Side-chain replacements in a nanobody against an Owenweeksia hongkongensis protein

The target is the gliding motility-associated C-terminal domain-containing protein from Owenweeksia hongkongensis.

Target sequence: MTRILSFLFLVTALVSCIEAKDSTVAPYGIFIPNAFSPNGDGVNDILKPVFPPSTPPLQSYNFEIYDGDLIQVFNTTDTSKAWDGKSSNGKTLPEATYYFNLNGEYVTGEKYEVSGGIALMRP

Starting nanobody, numbered sequentially along the chain: QVQLQESGGGLVQPGGSLRLSCAASGLTFSIFKMGWFRQAPGKEREFVAMISIPRGDTDYADSVKGRFTISRDNGKNTVYLQMDSLKPEDTAVYYCAARSFNNLWGVGEEGFTSWGQGTQVTVSS

The two are predicted to dock like this:
Amino acid sequence: MTRILSFLFLVTALVSCIEAKDSTVAPYGIFIPNAFSPNGDGVNDILKPVFPPSTPPLQSYNFEIYDGDLIQVFNTTDTSKAWDGKSSNGKTLPEATYYFNLNGEYVTGEKYEVSGGIALMRP
Amino acid sequence: QVQLQESGGGLVQPGGSLRLSCAASGLTFSIFKMGWFRQAPGKEREFVAMISIPRGDTDYADSVKGRFTISRDNGKNTVYLQMDSLKPEDTAVYYCAARSFNNLWGVGEEGFTSWGQGTQVTVSS
């Protein structure tokens, strides 16, 4: 009885650790800034994801920004474009928390997806 | 912080139809994707369908394409799974799942961190 329970506990603990670690760690360390201030001073005026040099080349890339009402205000599939705090039709967006999703595929076939919040600040 | 409640499961004959509903409550404004997974007895949980909440884009497992349709309520936090031409192999517990914008990382099932308790679908021969 006790030996069976110990074995079951160990297996459960291993599975839990593996799942938590894999689900919380991005492969290759993609970084998305969580705030920026697009005021034209040349500092933090644009926001885009950063892929470390160790990442494989991208086969696809989709970067989307949503406001608090889940209205898409910006999107791009072009890795050279950044979000400047304007809507897709050029309207200057107010100071608020926005939400992003970044998804795509590396040339290896491996996929990536990350989401989070972005503070747009207008000091 | 998101709670999900499935409904609409039941017993149906082969070739029949069911419509599952999943209502989300809590911090629902941050939900990015909702989807359905299923688990038959003795099998691993498998993907069925998902929908992007902001854009409405859908994806399906090959085994259900053309038979199942996922949809969302306009401006509401409810998704539906219309299941047509049901087969005995569709018998499973069906789970609703959600991915919120506050989930930082994850692809496929790993990206879904909120789960319902499940609803049983039984297709009897």
């Amino acid at each position: 009885m006790t030996r069976i329970l110990s074995f079951l506990f160990l297996v459960t603990a291993l599975v839990s650790c593996i799942e938590a670690k894999d689900s919380t760690v991005a492969p290759y360390g993609i970084f998305i800034p969580n705030a920026f201030s697009p005021n034209g001073d040349g500092v933090n005026d644009i926001l885009k994801p950063v892929f470390p040099p160790s990442t494989p080349p991208l086969q696809s890339y989709n970067f989307e920004i949503y406001d608090g009402d889940l209205i898409q205000v910006f999107n791009t599939t072009d890795t050279s474009k950044a979000w400047d705090g304007k809507s897709s039709n050029g309207k200057t967006l107010p100071e608020a928390t926005y939400y992003f999703n970044l998804n795509g595929e590396y040339v290896t076939g491996e996929k990536y997806e990350v989401s989070g919040g972005i503070a747009l600040m207008r000091p | 912080q998101v709670q999900l409640q499935e409904s609409g499961g039941g017993l149906v004959q082969p070739g029949g139809s069911l419509r599952l509903s999943c209502a989300a409550s809590g911090l629902t404004f941050s939900i990015f994707k909702m989807g359905w997974f299923r688990q038959a007895p003795g099998k691993e949980r498998e993907f069925v369908a998902m929908i992007s909440i902001p854009r409405g884009d859908t994806d399906y497992a090959d085994s259900v394409k053309g038979r199942f349709t996922i949809s969302r309520d306009n401006g509401k936090n409810t998704v539906y799974l219309q299941m047509d031409s049901l087969k005995p192999e569709d018998t499973a517990v069906y789970y609703c799942a959600a991915r919120s914008f506050n989930n930082l990382w994850g692809v496929g099932e790993e990206g879904f961190t909120s789960w319902g308790q499940g609803t049983q679908v039984t297709v009897s021969s």

Nothing here is measured in a lab: structures and outcomes alike are computed predictions.

The first design changes Arg99 to Gln in the binder's CDR3. In the starting nanobody, which serves as the reference, this arginine rests against target Glu113. The variant is predicted to bind worse, and the replacement is dropped. It has no reliable placement on the target, but losing a positive charge beside a glutamate is a plausible cost.

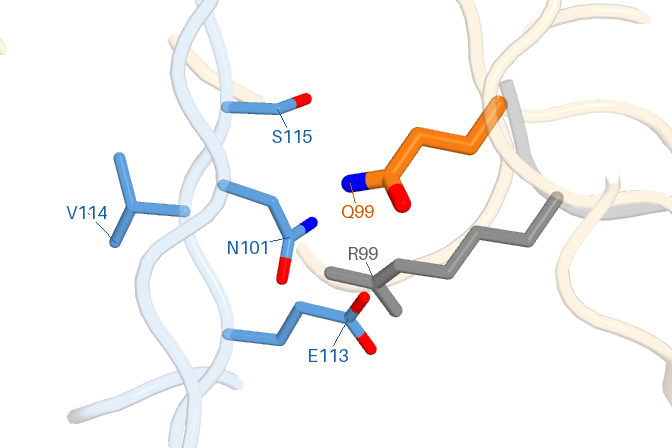
Arg99 to Gln near target Asn101, Glu113, Val114 and Ser115, with the old side chain gray, the new one orange and target residues blue. The close-ups each come from a single predicted structure, whose polar contacts are dashed; the text goes by what most predictions agree on, which may be fewer bonds.

The next design pairs Arg99 to Leu with Phe101 to Trp. Binder Phe101, also in CDR3, lies against target Tyr66, Leu70, Tyr99 and Phe100, and shares a backbone hydrogen bond with target Gly116. This variant is modelled as a far weaker binder than the reference. Its position is too uncertain to read contacts from. The lost charge, the bulkier ring or both could be responsible.

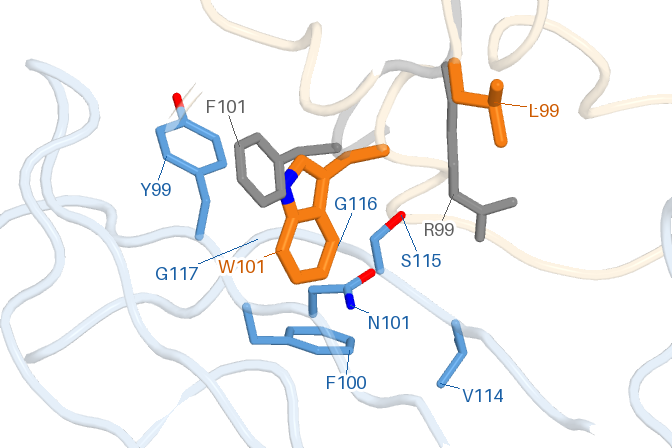
Phe101 to Trp and Arg99 to Leu, laid onto the reference pose, with target Tyr99 to Asn101 and Val114 to Gly117.

Ser100 to Thr alters a CDR3 residue that only grazes target Ser115. Predicted affinity stays about the same, and the reference keeps serine. Threonine makes the same glancing contact, so its extra methyl group seems to find little to do.

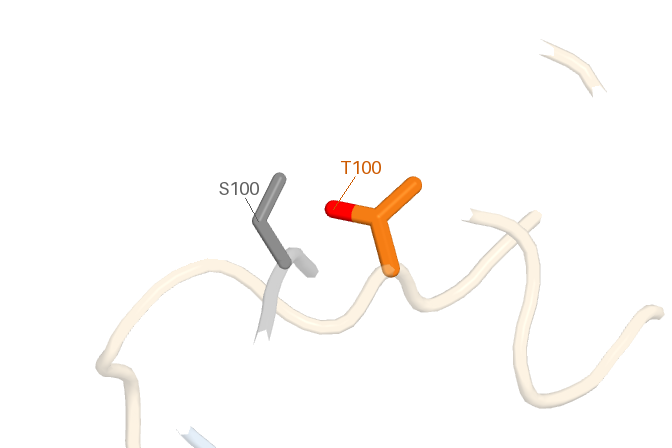
Ser100 to Thr, with no target residue close enough to be drawn.

Arg99 to Gln now comes with Val107 to Phe. The arginine touches target Glu113, while the CDR3 valine lies along the target strand at Lys111, Tyr112 and Glu113. The model suggests that the pair hinders recognition of the target, and neither is kept. No dependable complex emerges. Since Gln99 is already unfavorable alone, the phenylalanine's own effect is unclear.

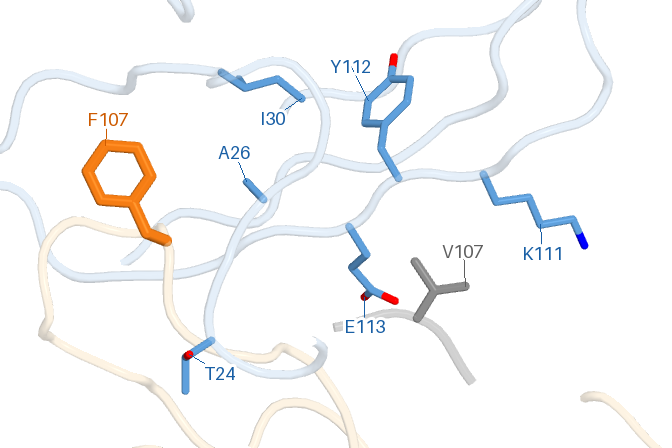
Val107 to Phe, laid onto the reference pose, with target residues including Lys111, Tyr112 and Glu113.

In CDR1, Phe32 to Leu replaces a ring that sits against target Tyr66 and Asn101. When it is introduced, computed binding is left essentially unchanged, and the reference stays as it is. Leucine still reaches target Asn101 but gives up Tyr66, which suggests that a smaller hydrophobic side chain can serve here, at least in the starting nanobody.

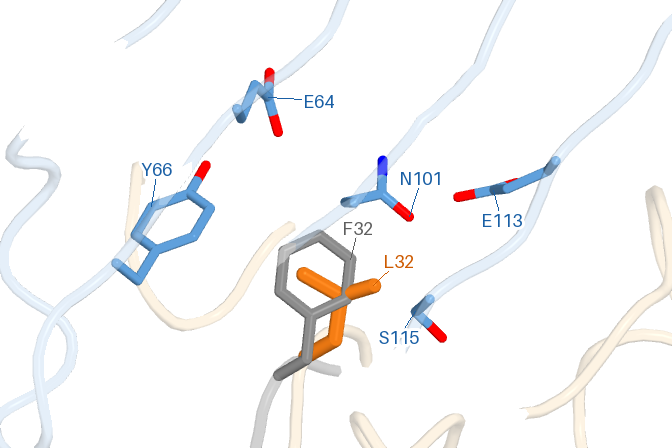
Phe32 to Leu among target Glu64, Tyr66, Asn101, Glu113 and Ser115.

Another design combines Phe29 to Leu in CDR1 with Trp105 to Ile in CDR3. Phe29 merely brushes target Leu70 and Tyr99, whereas Trp105 nestles among target Val25, Ala26, Ile30 and Val114. I read the prediction as a loss for binding, and the pair is set aside. The new contacts cannot be trusted. Isoleucine may cover too little of the hydrophobic patch under the tryptophan, though Leu29 could contribute too.

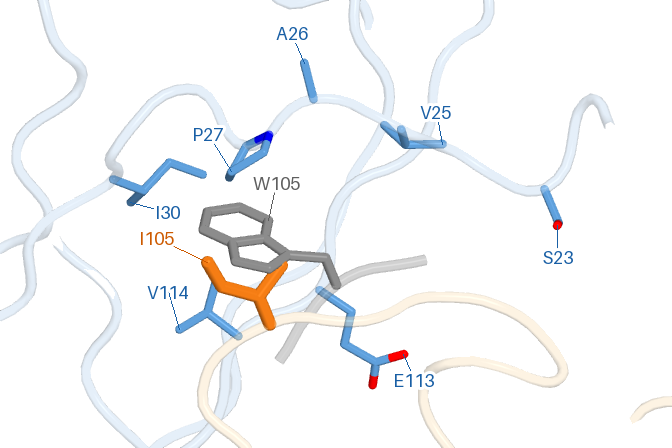
Trp105 to Ile with target residues including Val25, Ala26, Pro27, Ile30 and Val114.

Glu110 to Ser changes a CDR3 residue that has no consistent contact with the target. The variant is predicted to bind far better, and it becomes the reference. Serine has no lasting contact either, but the loop changes its hold elsewhere. Binder Asn102 and Asn103 gain backbone hydrogen bonds with the backbone of target Ser115, and binder Phe101 trades packing against target Tyr66 for Gly116. Contacts at position 110 do not explain the gain. One possibility is that a small, neutral residue sits more easily near target Asp22, letting the loop settle along the target's strand.

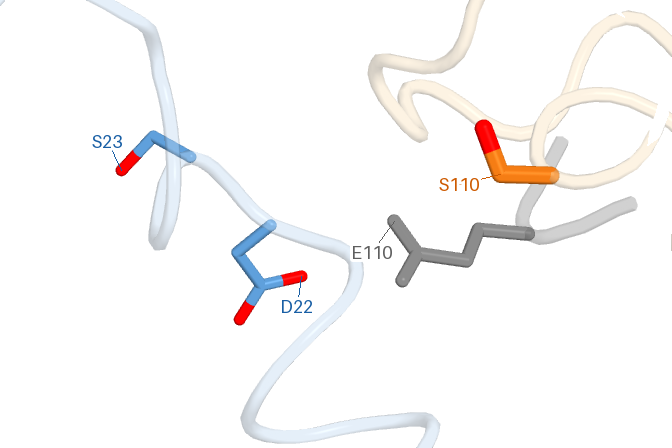
Glu110 to Ser near target Asp22 and Ser23.

With Ser110 in place, the next design makes Phe32 to Asn and Trp105 to Tyr. Phe32 still meets target Tyr66 and Asn101, and Trp105 now spans target Ala26, Pro27, Ile30, Ile32 and Tyr112 through Val114. The variant is expected to be a much weaker binder than the reference. It finds no convincing orientation on the target. Both replacements reduce hydrophobic surface, a likely cost that cannot be divided between them.

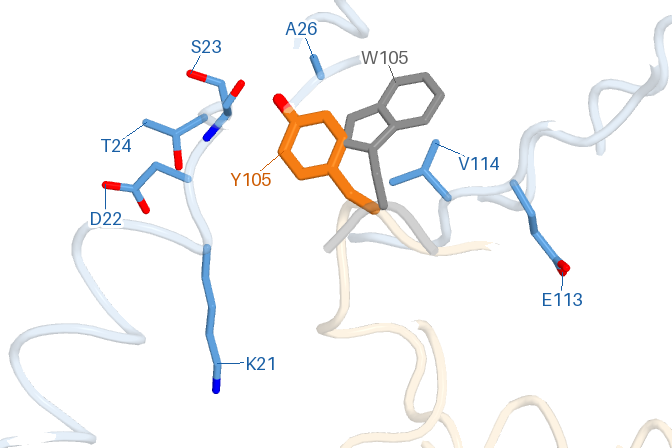
Trp105 to Tyr, laid onto the reference pose, with target residues including Ser23, Thr24, Ala26, Glu113 and Val114.

Gly106 to Ala adds a methyl group where the CDR3 backbone hydrogen-bonds to the backbone of target Glu113. Predicted affinity falls sharply, so glycine stays. With no trustworthy complex to inspect, the reason is an inference: the methyl may crowd the closely paired backbones, or the loop may need a conformation that glycine adopts more easily.

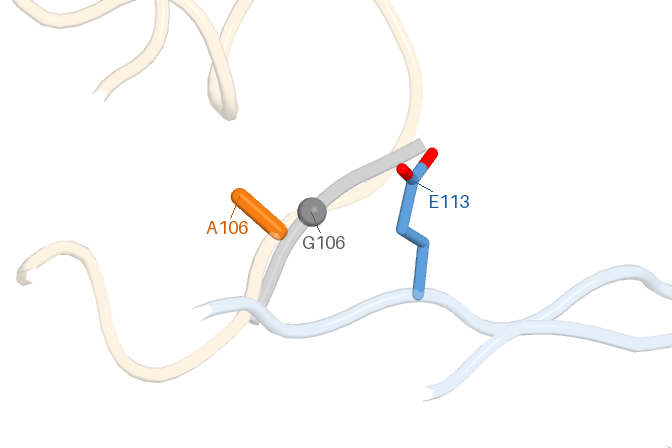
Gly106 to Ala, laid onto the reference pose, beside target Glu113.

Phe32 to Leu returns, together with Asn103 to Met. The ring contacts target Tyr66 and Asn101, and the asparagine pairs its backbone with that of target Ser115. The model suggests that this combination greatly hinders recognition, and it is discarded. Its placement is uncertain. Leu32 alone is neutral in the starting nanobody, so suspicion falls on Met103 disturbing the loop, although leucine is untested by itself alongside Ser110.

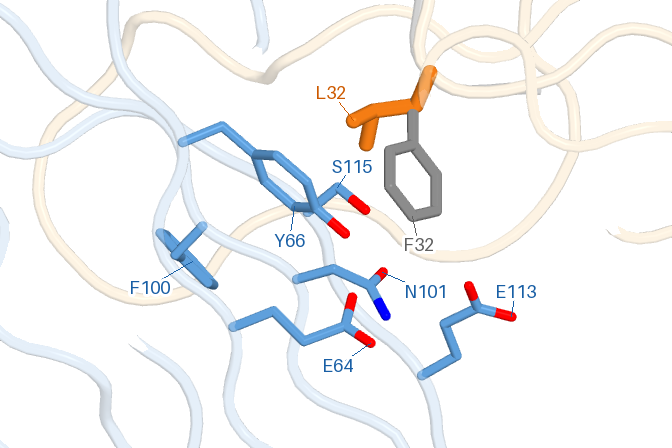
Phe32 to Leu, laid onto the reference pose, with target residues including Tyr66, Phe100 and Asn101.

The next design joins Phe29 to Trp with Val107 to Thr. Phe29 skims target Leu70 and Tyr99, and Val107 leans on target Lys111 and Tyr112. When both are introduced, modelled binding improves, and this design becomes the reference. Trp29 remains at the margin of the same target residues, while Thr107 keeps the valine's partners and adds target Glu113. Threonine has valine's branched shape with a hydroxyl that may suit this charged stretch, but neither replacement can be credited separately.

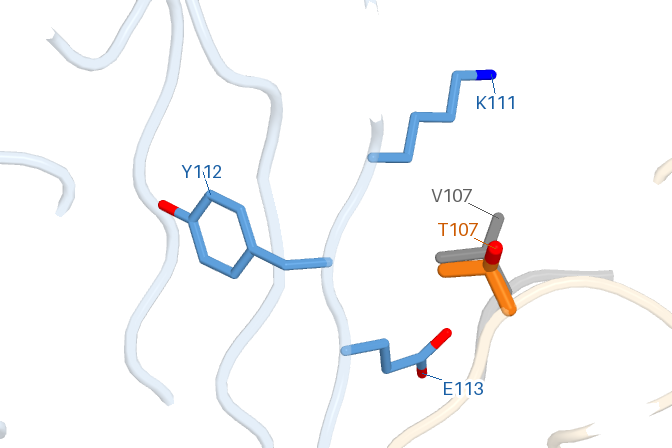
Val107 to Thr beside target Lys111, Tyr112 and Glu113.

Trp105 to Tyr is now paired with Ser110 to Glu. In this reference both binder residues make backbone hydrogen bonds to target Ser23, and the tryptophan covers target Val25 through Pro27, Ile30, Ile32 and Tyr112 through Val114. As I read the prediction, this is a large loss for binding, and neither is retained. Tyr105 reaches only target Ile30 and Val114, and Glu110 just grazes target Thr24. Binder Phe101 returns to target Tyr66 and stops packing against Ser115 and Gly116, while binder Asn102 loses its backbone bond with target Ser115 and binder Leu104 gains one. The resemblance to the starting arrangement suggests that glutamate undoes the loop's shift, with the smaller ring possibly adding to the cost.

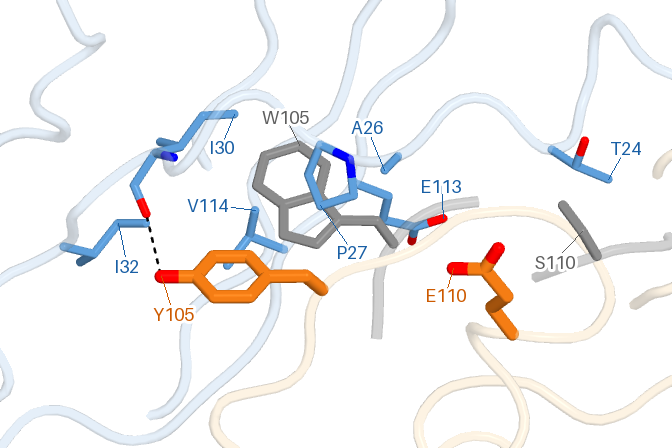
Trp105 to Tyr and Ser110 to Glu with target residues including Thr24, Ala26, Ile30 and Val114.

Arg99 to Lys keeps the charge of a binder residue that now lies against target Glu113, forms a salt bridge with it and hydrogen-bonds to its backbone. The variant is predicted to bind far worse, so arginine stays. Lysine preserves the salt bridge but loses the packing and the hydrogen bond, and binder Trp105 loses touch with target Tyr112. Charge alone appears insufficient: arginine's broad guanidinium group can engage side chain and backbone together.

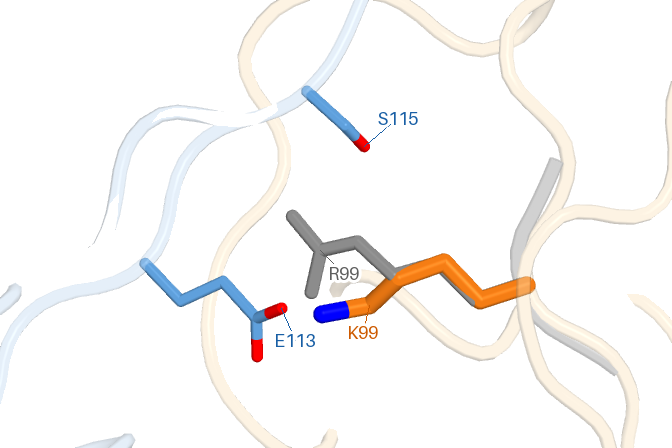
Arg99 to Lys beside target Glu113 and Ser115, with the reference laid onto the variant's pose.

Leu104 to Phe and Ser110 to Thr enlarge neighbors of the same target loop, where Leu104 contacts target Thr24 and Ser110 has its backbone bond to target Ser23. The variant is computed to be a far weaker binder than the reference. No reliable contacts can be assigned. Extra bulk at either position could keep CDR3 from seating properly.

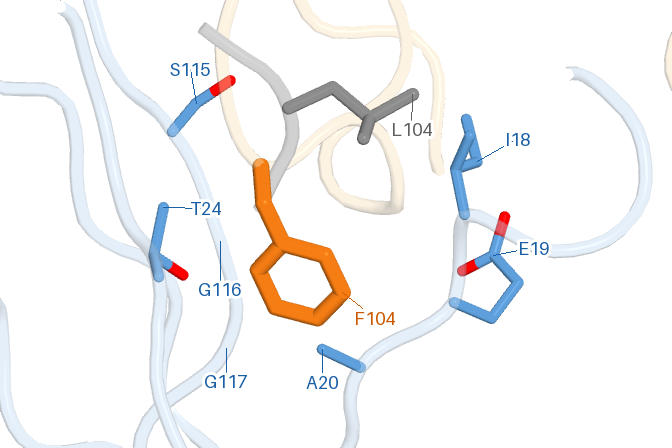
Leu104 to Phe with target Ile18 to Ala20, Thr24 and Ser115 to Gly117.

Phe32 to Glu puts a carboxylate in place of the binder ring that meets target Tyr66 and Asn101. Predicted affinity drops steeply, and phenylalanine is kept. The complex is poorly defined, but a negative charge would plausibly be unwelcome near target Glu64 and Glu113, and it removes the hydrophobic character that leucine preserves.

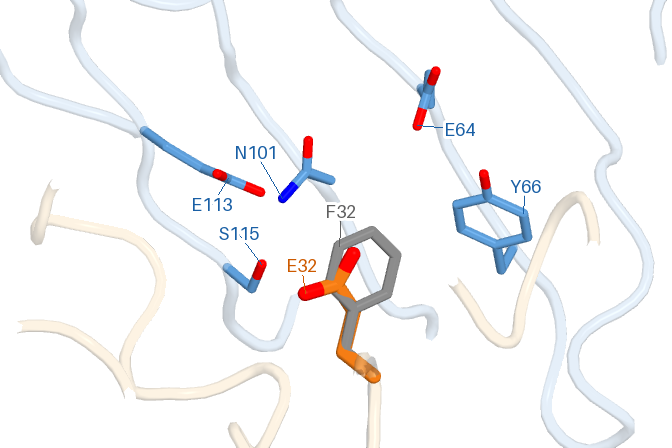
Phe32 to Glu, laid onto the reference pose, among target Glu64, Tyr66, Asn101, Glu113 and Ser115.

Arg99 to Lys is also combined with Ser110 to Asn, changing the binder residues that hold target Glu113 and Ser23, respectively. The model suggests that the pair severely hinders recognition, and the reference is unchanged. The variant cannot be placed with confidence. Lysine alone carries a large penalty, so the result says little about asparagine.

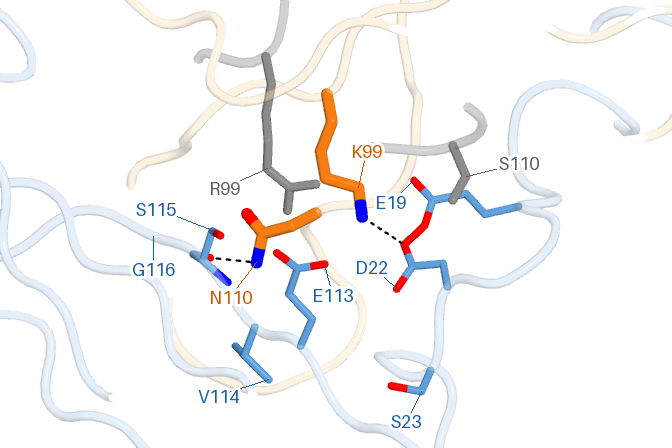
Arg99 to Lys and Ser110 to Asn with target residues including Asp22, Ser23, Glu113 and Ser115.

The best design overall carries Phe29 to Trp, Val107 to Thr and Glu110 to Ser. It is predicted to bind far better than the starting nanobody, with moderate confidence in the modelled interface.

Final sequence: QVQLQESGGGLVQPGGSLRLSCAASGLTWSIFKMGWFRQAPGKEREFVAMISIPRGDTDYADSVKGRFTISRDNGKNTVYLQMDSLKPEDTAVYYCAARSFNNLWGTGESGFTSWGQGTQVTVSS

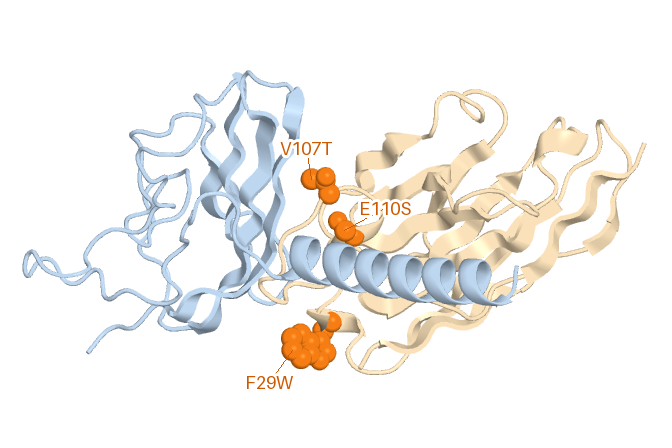
The whole final complex, with the target pale blue, the binder pale orange and side chains that differ from the start as orange spheres.

The predictions favor a binder whose CDR3 pairs with the target strand around Glu113 to Ser115, through the backbones of binder Asn102, Asn103 and Gly106. They favor arginine at binder position 99 to hold target Glu113, glycine at 106, and serine over glutamate at 110. Binder Trp105 covers the hydrophobic patch around target Ile30 and Val114, and binder Phe101 lies against target Leu70, Tyr99 and Phe100. Both rings look worth keeping, though they are only ever replaced alongside another residue. Binder position 32 appears to want a hydrophobic side chain, and Trp29 with Thr107 is favored as a pair. Binder Lys33 forms a salt bridge with target Glu113, and binder Pro54 and Arg55 rest on target Tyr66, but these positions are untested. The predictions argue against glutamate at binder positions 32 and 110, lysine or glutamine at 99 and alanine at 106, and more tentatively against a smaller residue at 105, methionine at 103 or a bulkier residue at 104.